# Nanobody variants against a TfoX C-terminal domain

The site on this bacterial TfoX C-terminal domain-containing protein poses a mixed chemical problem. Its largely helical surface sets acidic side chains, which are costly to strip of water, right beside leucine, isoleucine and methionine, which favor burial. A binder has to accommodate both. All structures and binding effects described here are computed predictions, not measurements.

Target sequence: MKISDMRGLGPKSSERLSAVGIDTAEKLEEIGAVAAYRLLSDAFPDWVSPNALWGMQAALMEIDWRQLPRELKDQLLDELES

Starting nanobody (VHH): EVQLVESGGGLVKPGGSLRLSCAASGFIFSGFAMAWFRQAPGKEREFVSKIFFAGPTYYADSVKGRFTISRDNAKNSLYLQMNSLRAEDTAVYYCARLSYREERYTYIWGQGTLVTVSS

Predicted structure:
């Protein structure tokens, strides 16, 4: 399944994730949104923002990113900083 | 504080069934991938099954077709239905929350629940 077929992700997300070796939904599921965000931040430090983290997390959960609880966002940021 | 508490282990005869439960607290359960592992006496802890956020499941070859992982996000609970149990399934079974970091999985573990399959 392509990244661009995932809810809330599109061609730009697919292109960027492919550039860091994450070219399928299955690969994104395996490593998770936090680890994917680290790879993107390392490869593309000038344009990566927290919106990318929220978008990937919501896609994995099959929900709209606006439905992400604030507590979950805080937990993901804590995981990122560890 | 993240806590995972397993239950449902016990003694069962070969060919029997057990259902394990894991009660999760201290984090948003629906936002994390979850897994079951097991450790037989004198052996390394080994992967049994994992379930991602909303659906996809994966199983070790040794349990495919016999075990079913599921989750109930409303009850903050993870389950493992174990059917057609064999002596080699005897182990302490652990619930785990998965994270991926530095090119490897890291885990938060529960306390474990003992499953003994014996005549």
């Amino acid at each position: 399944m392509k990244i661009s077929d995932m809810r809330g992700l599109g061609p730009k997300s697919s292109e960027r994730l492919s550039a860091v070796g994450i070219d399928t939904a299955e690969k994104l599921e395996e490593i998770g949104a936090v680890a994917a965000y680290r790879l993107l931040s390392d490869a593309f430090p000038d344009w990566v923002s927290p919106n990318a983290l929220w978008g990937m997390q919501a896609a994995l959960m099959e929900i709209d990113w606006r439905q992400l609880p604030r507590e979950l966002k805080d937990q993901l940021l804590d995981e990122l900083e560890s | 504080e993240v806590q995972l508490v397993e239950s449902g282990g016990g003694l069962v005869k070969p060919g029997g069934s057990l259902r394990l439960s894991c009660a999760a607290s201290g984090f948003i359960f629906s936002g994390f991938a979850m897994a079951w592992f097991r450790q037989a006496p004198g052996k390394e802890r080994e992967f049994v099954s994992k379930i991602f956020f909303a659906g996809p499941t994966y199983y070790a070859d040794s349990v495919k077709g016999r075990f079913t992982i599921s989750r109930d996000n409303a009850k903050n609970s993870l389950y493992l239905q174990m059917n057609s149990l064999r002596a080699e399934d005897t182990a302490v079974y652990y619930c785990a929350r998965l994270s991926y970091r530095e090119e490897r999985y890291t885990y938060i573990w529960g306390q474990g629940t003992l499953v003994t399959v014996s005549s």

Numbering runs sequentially along each chain and follows no antibody scheme. In the starting model, the binder's CDR1 loop meets target Gln57, Glu71, Leu72 and Gln75. CDR2 covers target Glu29, Glu30 and Leu60 through Glu62, while CDR3 reaches target Ile31, Ala35 and Glu79. Every mutation is in the binder, and each design is built on and compared with the best design so far.

## R101E

R101E is predicted to be damaging. Arg101 in CDR3 only grazes target Ser82, yet with glutamate there the complex cannot be modelled reliably. The charge reversal may bring repulsion from nearby target Glu79. The starting design stays.

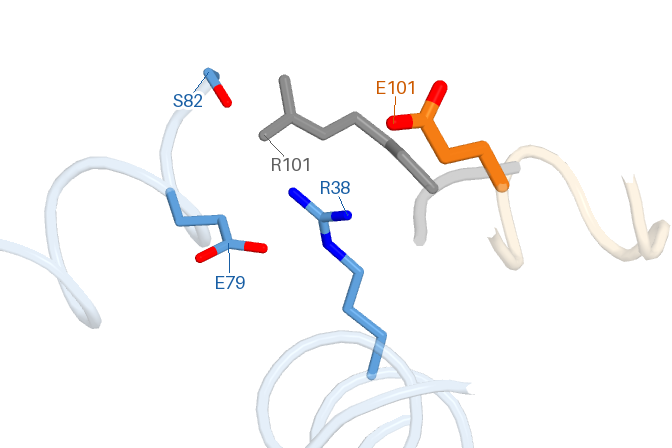
R101E near target Arg38, Glu79 and Ser82, with the old side chain in gray, the new one in orange and target residues in blue. Dashes in these pictures mark polar contacts in a single prediction; the text goes by what most predictions agree on, which may be fewer bonds.

## Y100I

With Y100I, predicted binding is weaker. Tyr100 in CDR3 rests against target Ile31 and Ala35, whereas the isoleucine variant has no dependable placement. Hydrophobicity alone seems insufficient here, perhaps because a short, branched side chain lacks the reach and flat face of tyrosine.

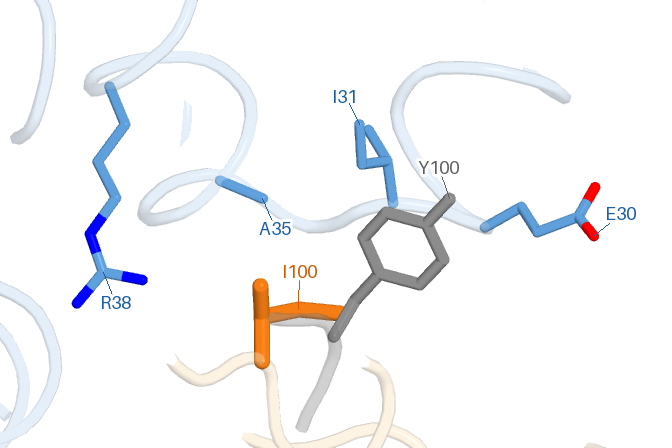
Y100I with target Glu30, Ile31, Ala35 and Arg38.

## I28R

I28R gives a poorer predicted binder. Ile28 in CDR1 lies against target Glu71, Leu72 and Gln75, and its backbone hydrogen-bonds to Gln75. Arginine might seem a natural partner for the glutamate, but the variant's docking is uncertain. A charged group may be a poor cover for the neighboring leucine.

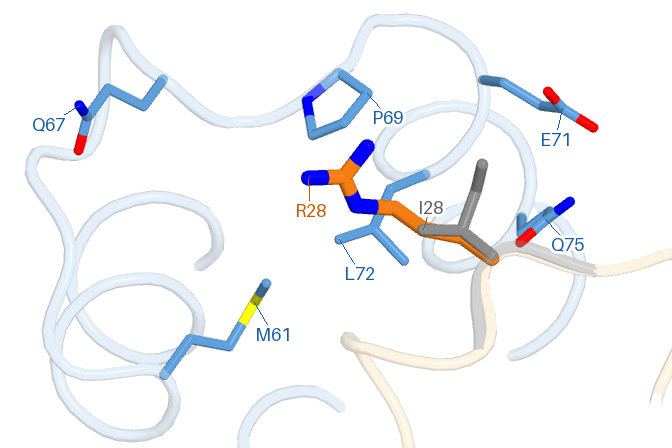
I28R, overlaid on the earlier design's pose, with target Met61, Pro69, Glu71, Leu72 and Gln75.

## G31L + R101K

Together, G31L + R101K are predicted to be deleterious. Gly31 in CDR1 makes a backbone hydrogen bond to target Gln57, and Arg101 in CDR3 skims target Ser82. No trustworthy arrangement emerges for the variant. Since lysine keeps the positive charge, crowding by leucine is a plausible cause, but the two effects cannot be separated.

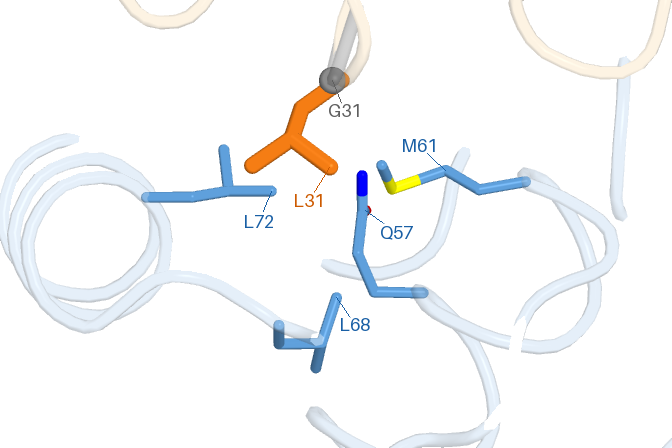
G31L, superposed on the earlier design's pose, with target Gln57, Met61, Leu68 and Leu72.

## F27H

Predicted binding weakens with F27H. Phe27 in CDR1 has only marginal contact with target Gln75, and the histidine variant cannot be placed with confidence. So slight a contact does not explain the loss, though the more hydrophobic ring may help shape the loop. The starting design remains the best so far.

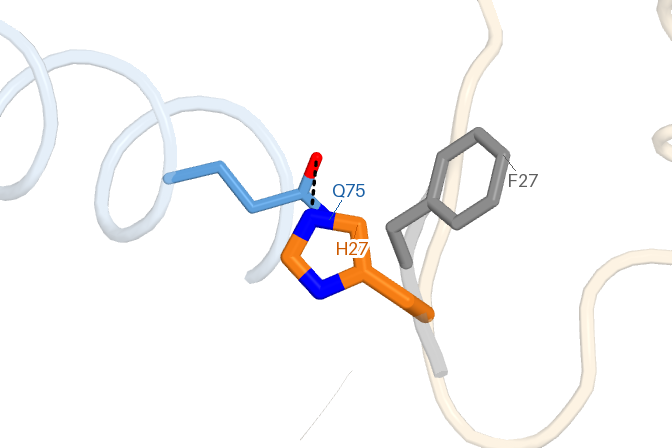
F27H beside target Gln75.

## P56R

P56R is predicted to be highly advantageous. Pro56 in CDR2 hardly reaches target Glu29, while arginine lies along that residue and forms salt bridges with both it and target Glu26. A long, positive side chain appears well matched to this acidic patch. Elsewhere, new hydrogen bonds join the backbone of binder Tyr100 to target Glu79, and binder Tyr105 to the backbone of target Ile31. P56R is carried forward.

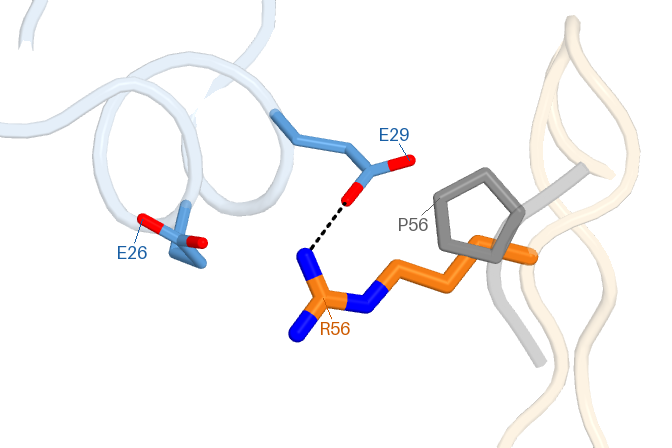
P56R with target Glu26 and Glu29.

## Y100H

Y100H makes a far poorer predicted binder. In the best design so far, Tyr100 sits against target Val34 and Ala35, with its backbone hydrogen-bonded to target Glu79. Histidine leaves the binding mode unresolved. Like the isoleucine result, this suggests that the patch needs a large ring with ample nonpolar surface.

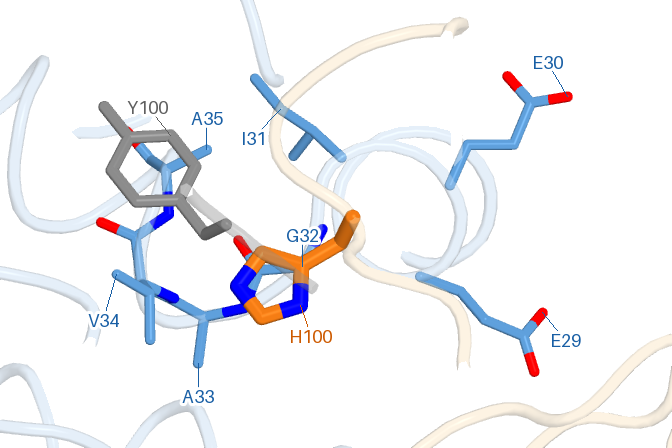
Y100H, laid onto the earlier design's pose, with target residues Glu29 through Ala35.

## S99A

S99A is predicted to be neutral. Ser99 in CDR3 hydrogen-bonds to target Glu79, which alanine merely brushes, and binder Arg101 also loses its packing against target Ser82. The hydroxyl appears dispensable, possibly because its bond is worth little more than the bonds to water it replaces. With no gain, serine stays.

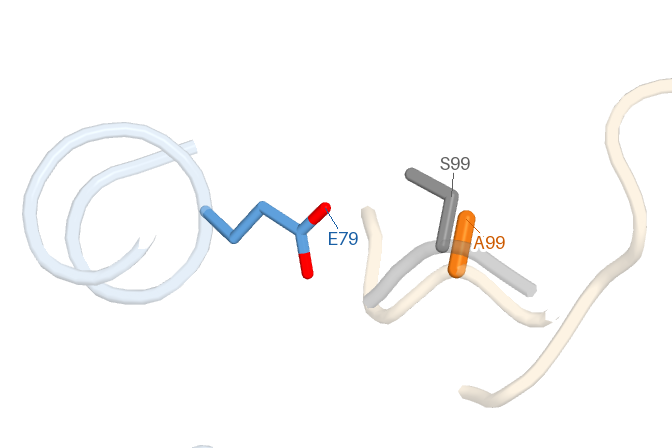
S99A next to target Glu79.

## F53P

Predicted binding is stronger with F53P. Phe53 in CDR2 contacts target Leu60 and Met61. Proline keeps only the packing against Met61, but binder Ala54 gains a backbone-to-backbone hydrogen bond with target Leu60. The smaller, more constrained residue may position the loop for that bond, outweighing the lost aromatic surface. F53P joins P56R in the best design so far.

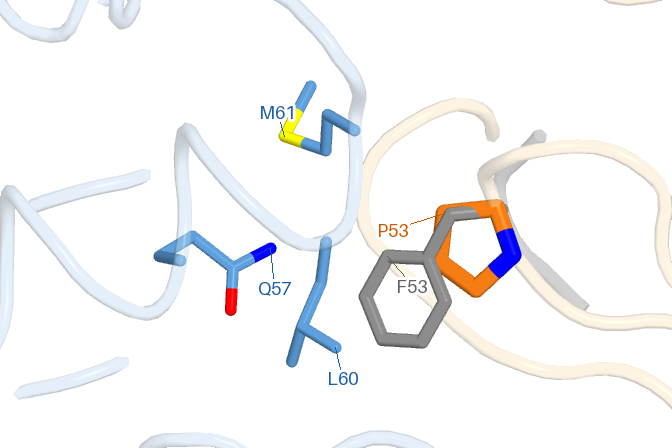
F53P with target Gln57, Leu60 and Met61.

## R97N + S99Y

R97N + S99Y is predicted to be severely damaging. In CDR3, Arg97 forms a salt bridge and Ser99 a hydrogen bond with target Glu79, and neither replacement holds a persistent target contact. Binder Tyr100 loses its backbone bond to the same glutamate, and binder Arg101 its salt bridge to target Asp78, although binder Phe32 gains contact with target Gln75. Given the neutral S99A, the missing arginine or the bulky tyrosine is a likelier cause than the missing serine hydroxyl.

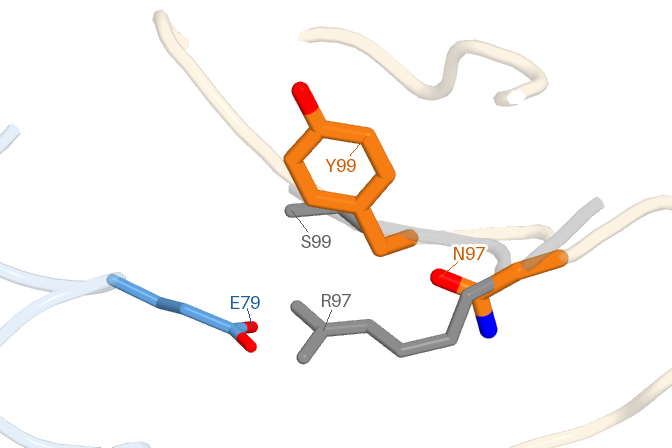
R97N + S99Y around target Glu79.

## L98R + Y105P

The CDR3 pair L98R + Y105P is predicted to be beneficial. Leu98 has no lasting target contact, whereas arginine hydrogen-bonds to the backbone of target Glu30 and Ile31. Proline gives up the packing and hydrogen bond that Tyr105 makes with target Ile31.

Other contacts shift as well. Binder Tyr100 trades target Ala35 for Gly32 and gains a backbone bond to target Arg38, binder Arg101 bonds to the backbone of target Asp78, and binder Ala54 loses its bond to target Leu60. Arginine may take over an anchoring role while proline reshapes the loop, but neither can be credited alone. Both are carried forward.

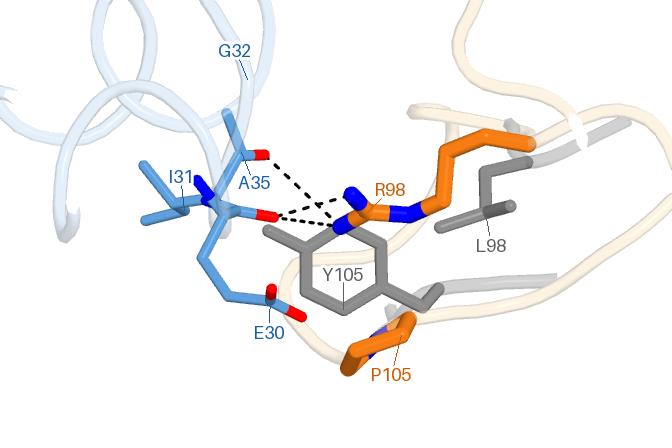
L98R + Y105P with target Glu30, Ile31, Gly32 and Ala35.

## F52N + R56K

F52N + R56K yields a poorer predicted binder. In CDR2, Phe52 covers target Glu29 and Glu30, while asparagine contacts and hydrogen-bonds to Glu29 alone. Lysine keeps neither the salt bridge nor the packing of Arg56 against that glutamate. Binder Tyr58 and Arg101 gain hydrogen bonds to target Glu29 and Ser82 respectively, but backbone bonds from CDR3 to target Arg38 and Ser82 disappear. The new polar contacts apparently fail to compensate, and either mutation could be responsible.

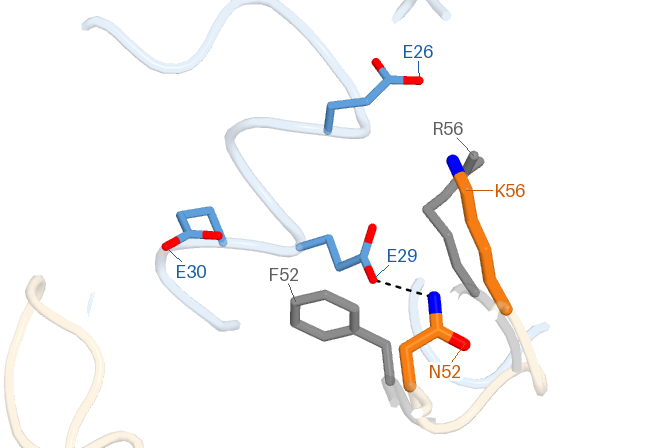
F52N + R56K with target Glu26, Glu29 and Glu30.

## F32S

With F32S, predicted binding is much weaker. Phe32 in CDR1 presses against target Leu72, while serine only just reaches target Gln75. Binder Arg101 loses its salt bridge to target Glu79, and new packing by binder Ile28 and Glu103 does not rescue the design. Uncovering the hydrophobic leucine is a likely cost.

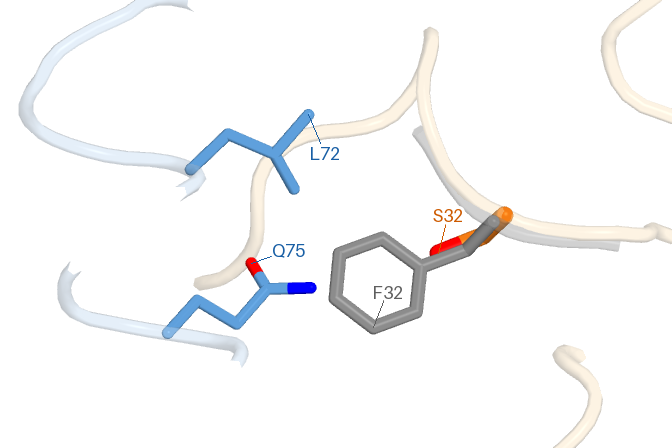
F32S with target Leu72 and Gln75.

## R56H

R56H is predicted to be tolerated, with essentially no change. Histidine still lies against target Glu29 and replaces the salt bridge with a hydrogen bond, while binder Arg101 loses links to target Asp78 and Ser82. Position 56 therefore seems to need packing and a polar bond to the glutamate more than a full positive charge. Arg56 is retained.

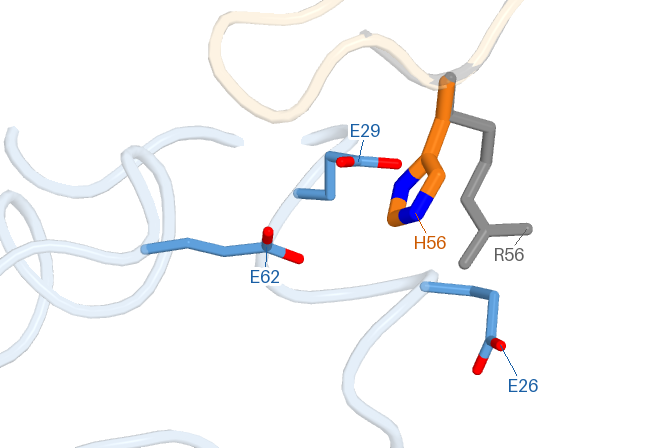
R56H with target Glu26, Glu29 and Glu62.

## F27N

F27N is predicted to be strongly deleterious. Phe27 only skims target Gln75, and asparagine makes similarly faint contact with target Glu71 and Gln75. Binder Phe32 gains contact with target Glu79, and binder Arg101 loses its backbone bond to target Ser82. These changes hardly explain so large an effect. Taken with F27H, the result suggests that phenylalanine supports the conformation of CDR1.

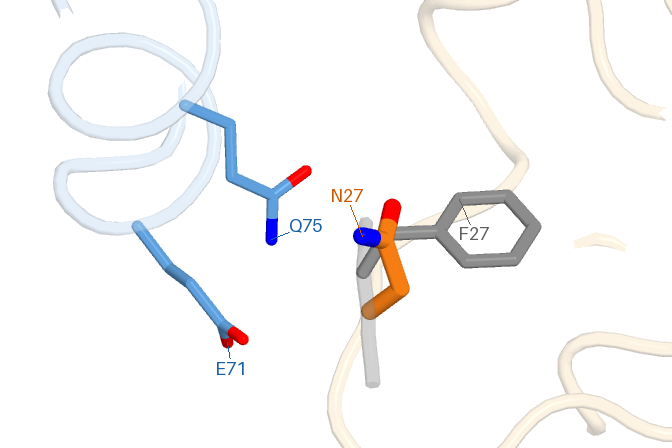
F27N near target Glu71 and Gln75.

## G31Y + E102W

G31Y + E102W is a much poorer predicted binder. Before mutation, the backbone of Gly31 bonds to target Gln57, and Glu102 in CDR3 lightly touches target Arg38. With both large aromatics present, no convincing complex is obtained. Gly31 may have little room for a side chain, which would also fit the G31L design, but a second mutation clouds each case.

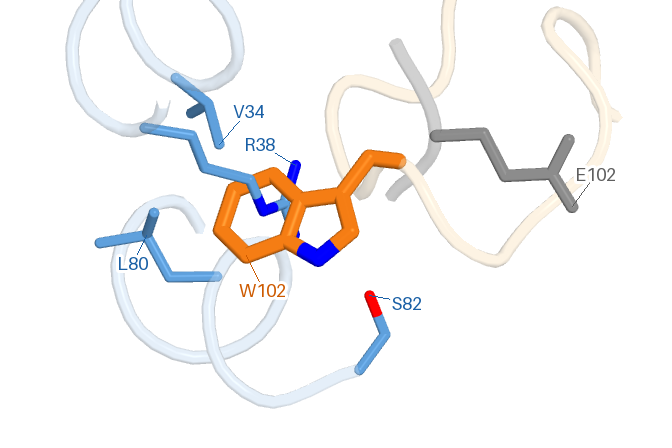
E102W, overlaid on the earlier design's pose, with target Val34, Arg38, Leu80 and Ser82.

## I28Y

Predicted binding is about unchanged by I28Y. Tyrosine preserves the contacts of Ile28 with target Glu71 and Leu72 and the backbone bond to target Gln75, and extends to target Pro69. Since this bulky residue fits, the earlier arginine probably suffers more from charge than from size. The added contact brings no clear benefit, so Ile28 stays.

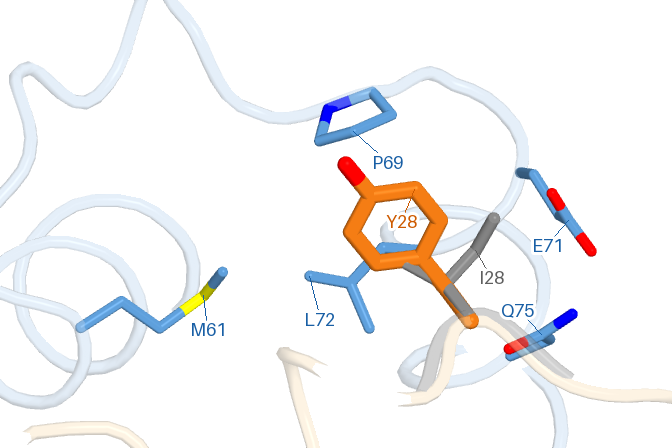
I28Y with target Met61, Pro69, Glu71, Leu72 and Gln75.

## F32T

F32T is predicted to be very damaging. Threonine loses the contact of Phe32 with target Leu72 and only grazes target Gln75. In CDR3, the backbone bond of Tyr100 and the salt bridge of Arg101 to target Glu79 also go. As with serine, a small polar side chain seems unable to stand in for the ring, and the disturbance extends beyond its own loop.

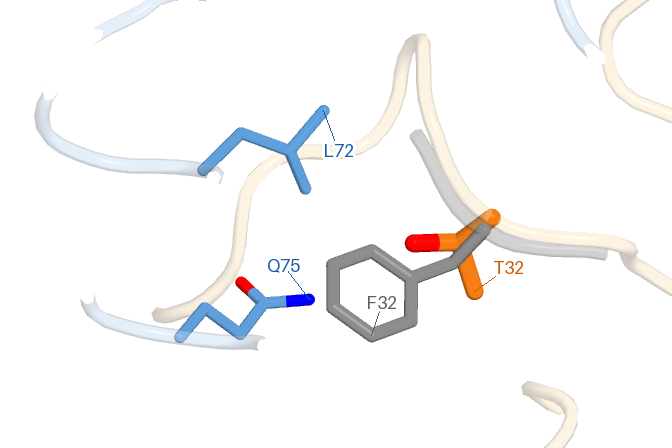
F32T beside target Leu72 and Gln75.

## A54F

A54F weakens predicted binding. Both alanine and phenylalanine at this CDR2 position rest against target Glu62, so the ring finds no new partner, and binder Arg101 loses its backbone bond to target Ser82. The contacts give little explanation, though a large hydrophobic group may be ill suited to lie beside a carboxylate. Ala54 is kept.

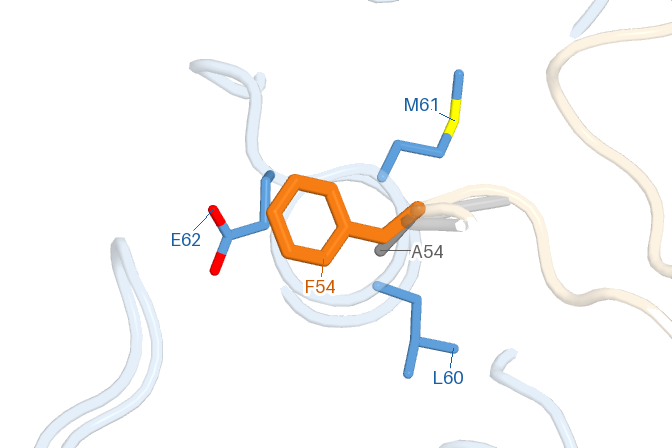
A54F with target Leu60, Met61 and Glu62.

## F53P + P56R + L98R + Y105P

The best design overall carries F53P + P56R + L98R + Y105P. It is a far better predicted binder than the starting design, and its interface is modelled with confidence.

Final sequence: EVQLVESGGGLVKPGGSLRLSCAASGFIFSGFAMAWFRQAPGKEREFVSKIFPAGRTYYADSVKGRFTISRDNAKNSLYLQMNSLRAEDTAVYYCARRSYREERPTYIWGQGTLVTVSS

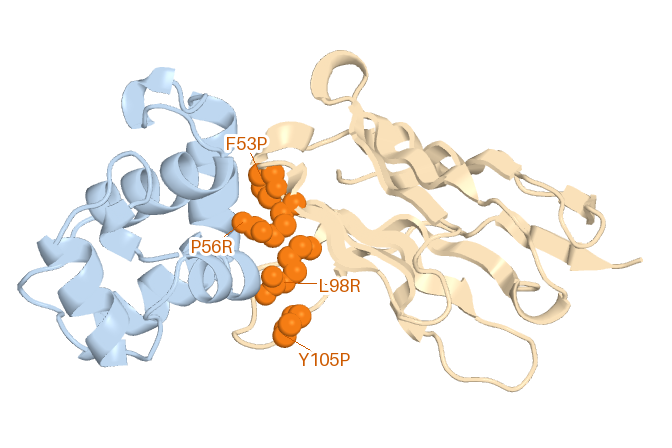
The whole final complex, with the target in pale blue, the binder in pale orange and side chains that differ from the start as orange spheres.

## What this target wants from a binder

The predictions favor positive or hydrogen-bonding side chains that reach the target's acidic patches. The clearest case is binder position 56, facing target Glu29, where arginine far outperforms proline and histidine does about as well as arginine. In the final model, binder Lys50 also pairs with target Glu30, binder Arg97 with target Glu79, and binder Arg101 with target Asp78 and Glu79.

They also favor large aromatic rings over the nonpolar patches: binder Phe32 on target Leu72, and binder Tyr100 on target Gly32 and Val34. Binder Phe27 matters despite scant contact, while position 28 accepts isoleucine or tyrosine and position 99 serine or alanine. Compact Pro53 and Ala54 suit the part of CDR2 facing target Met61 and Glu62, and Arg98 with Pro105 is favored as a pair in CDR3.

The predictions argue against smaller or more polar replacements for the binder's rings at 27, 32 and 100, and against arginine at 28, phenylalanine at 54 or glutamate at 101. Keeping binder Gly31, Phe52 and Arg97 also looks prudent, although that evidence comes only from paired mutations.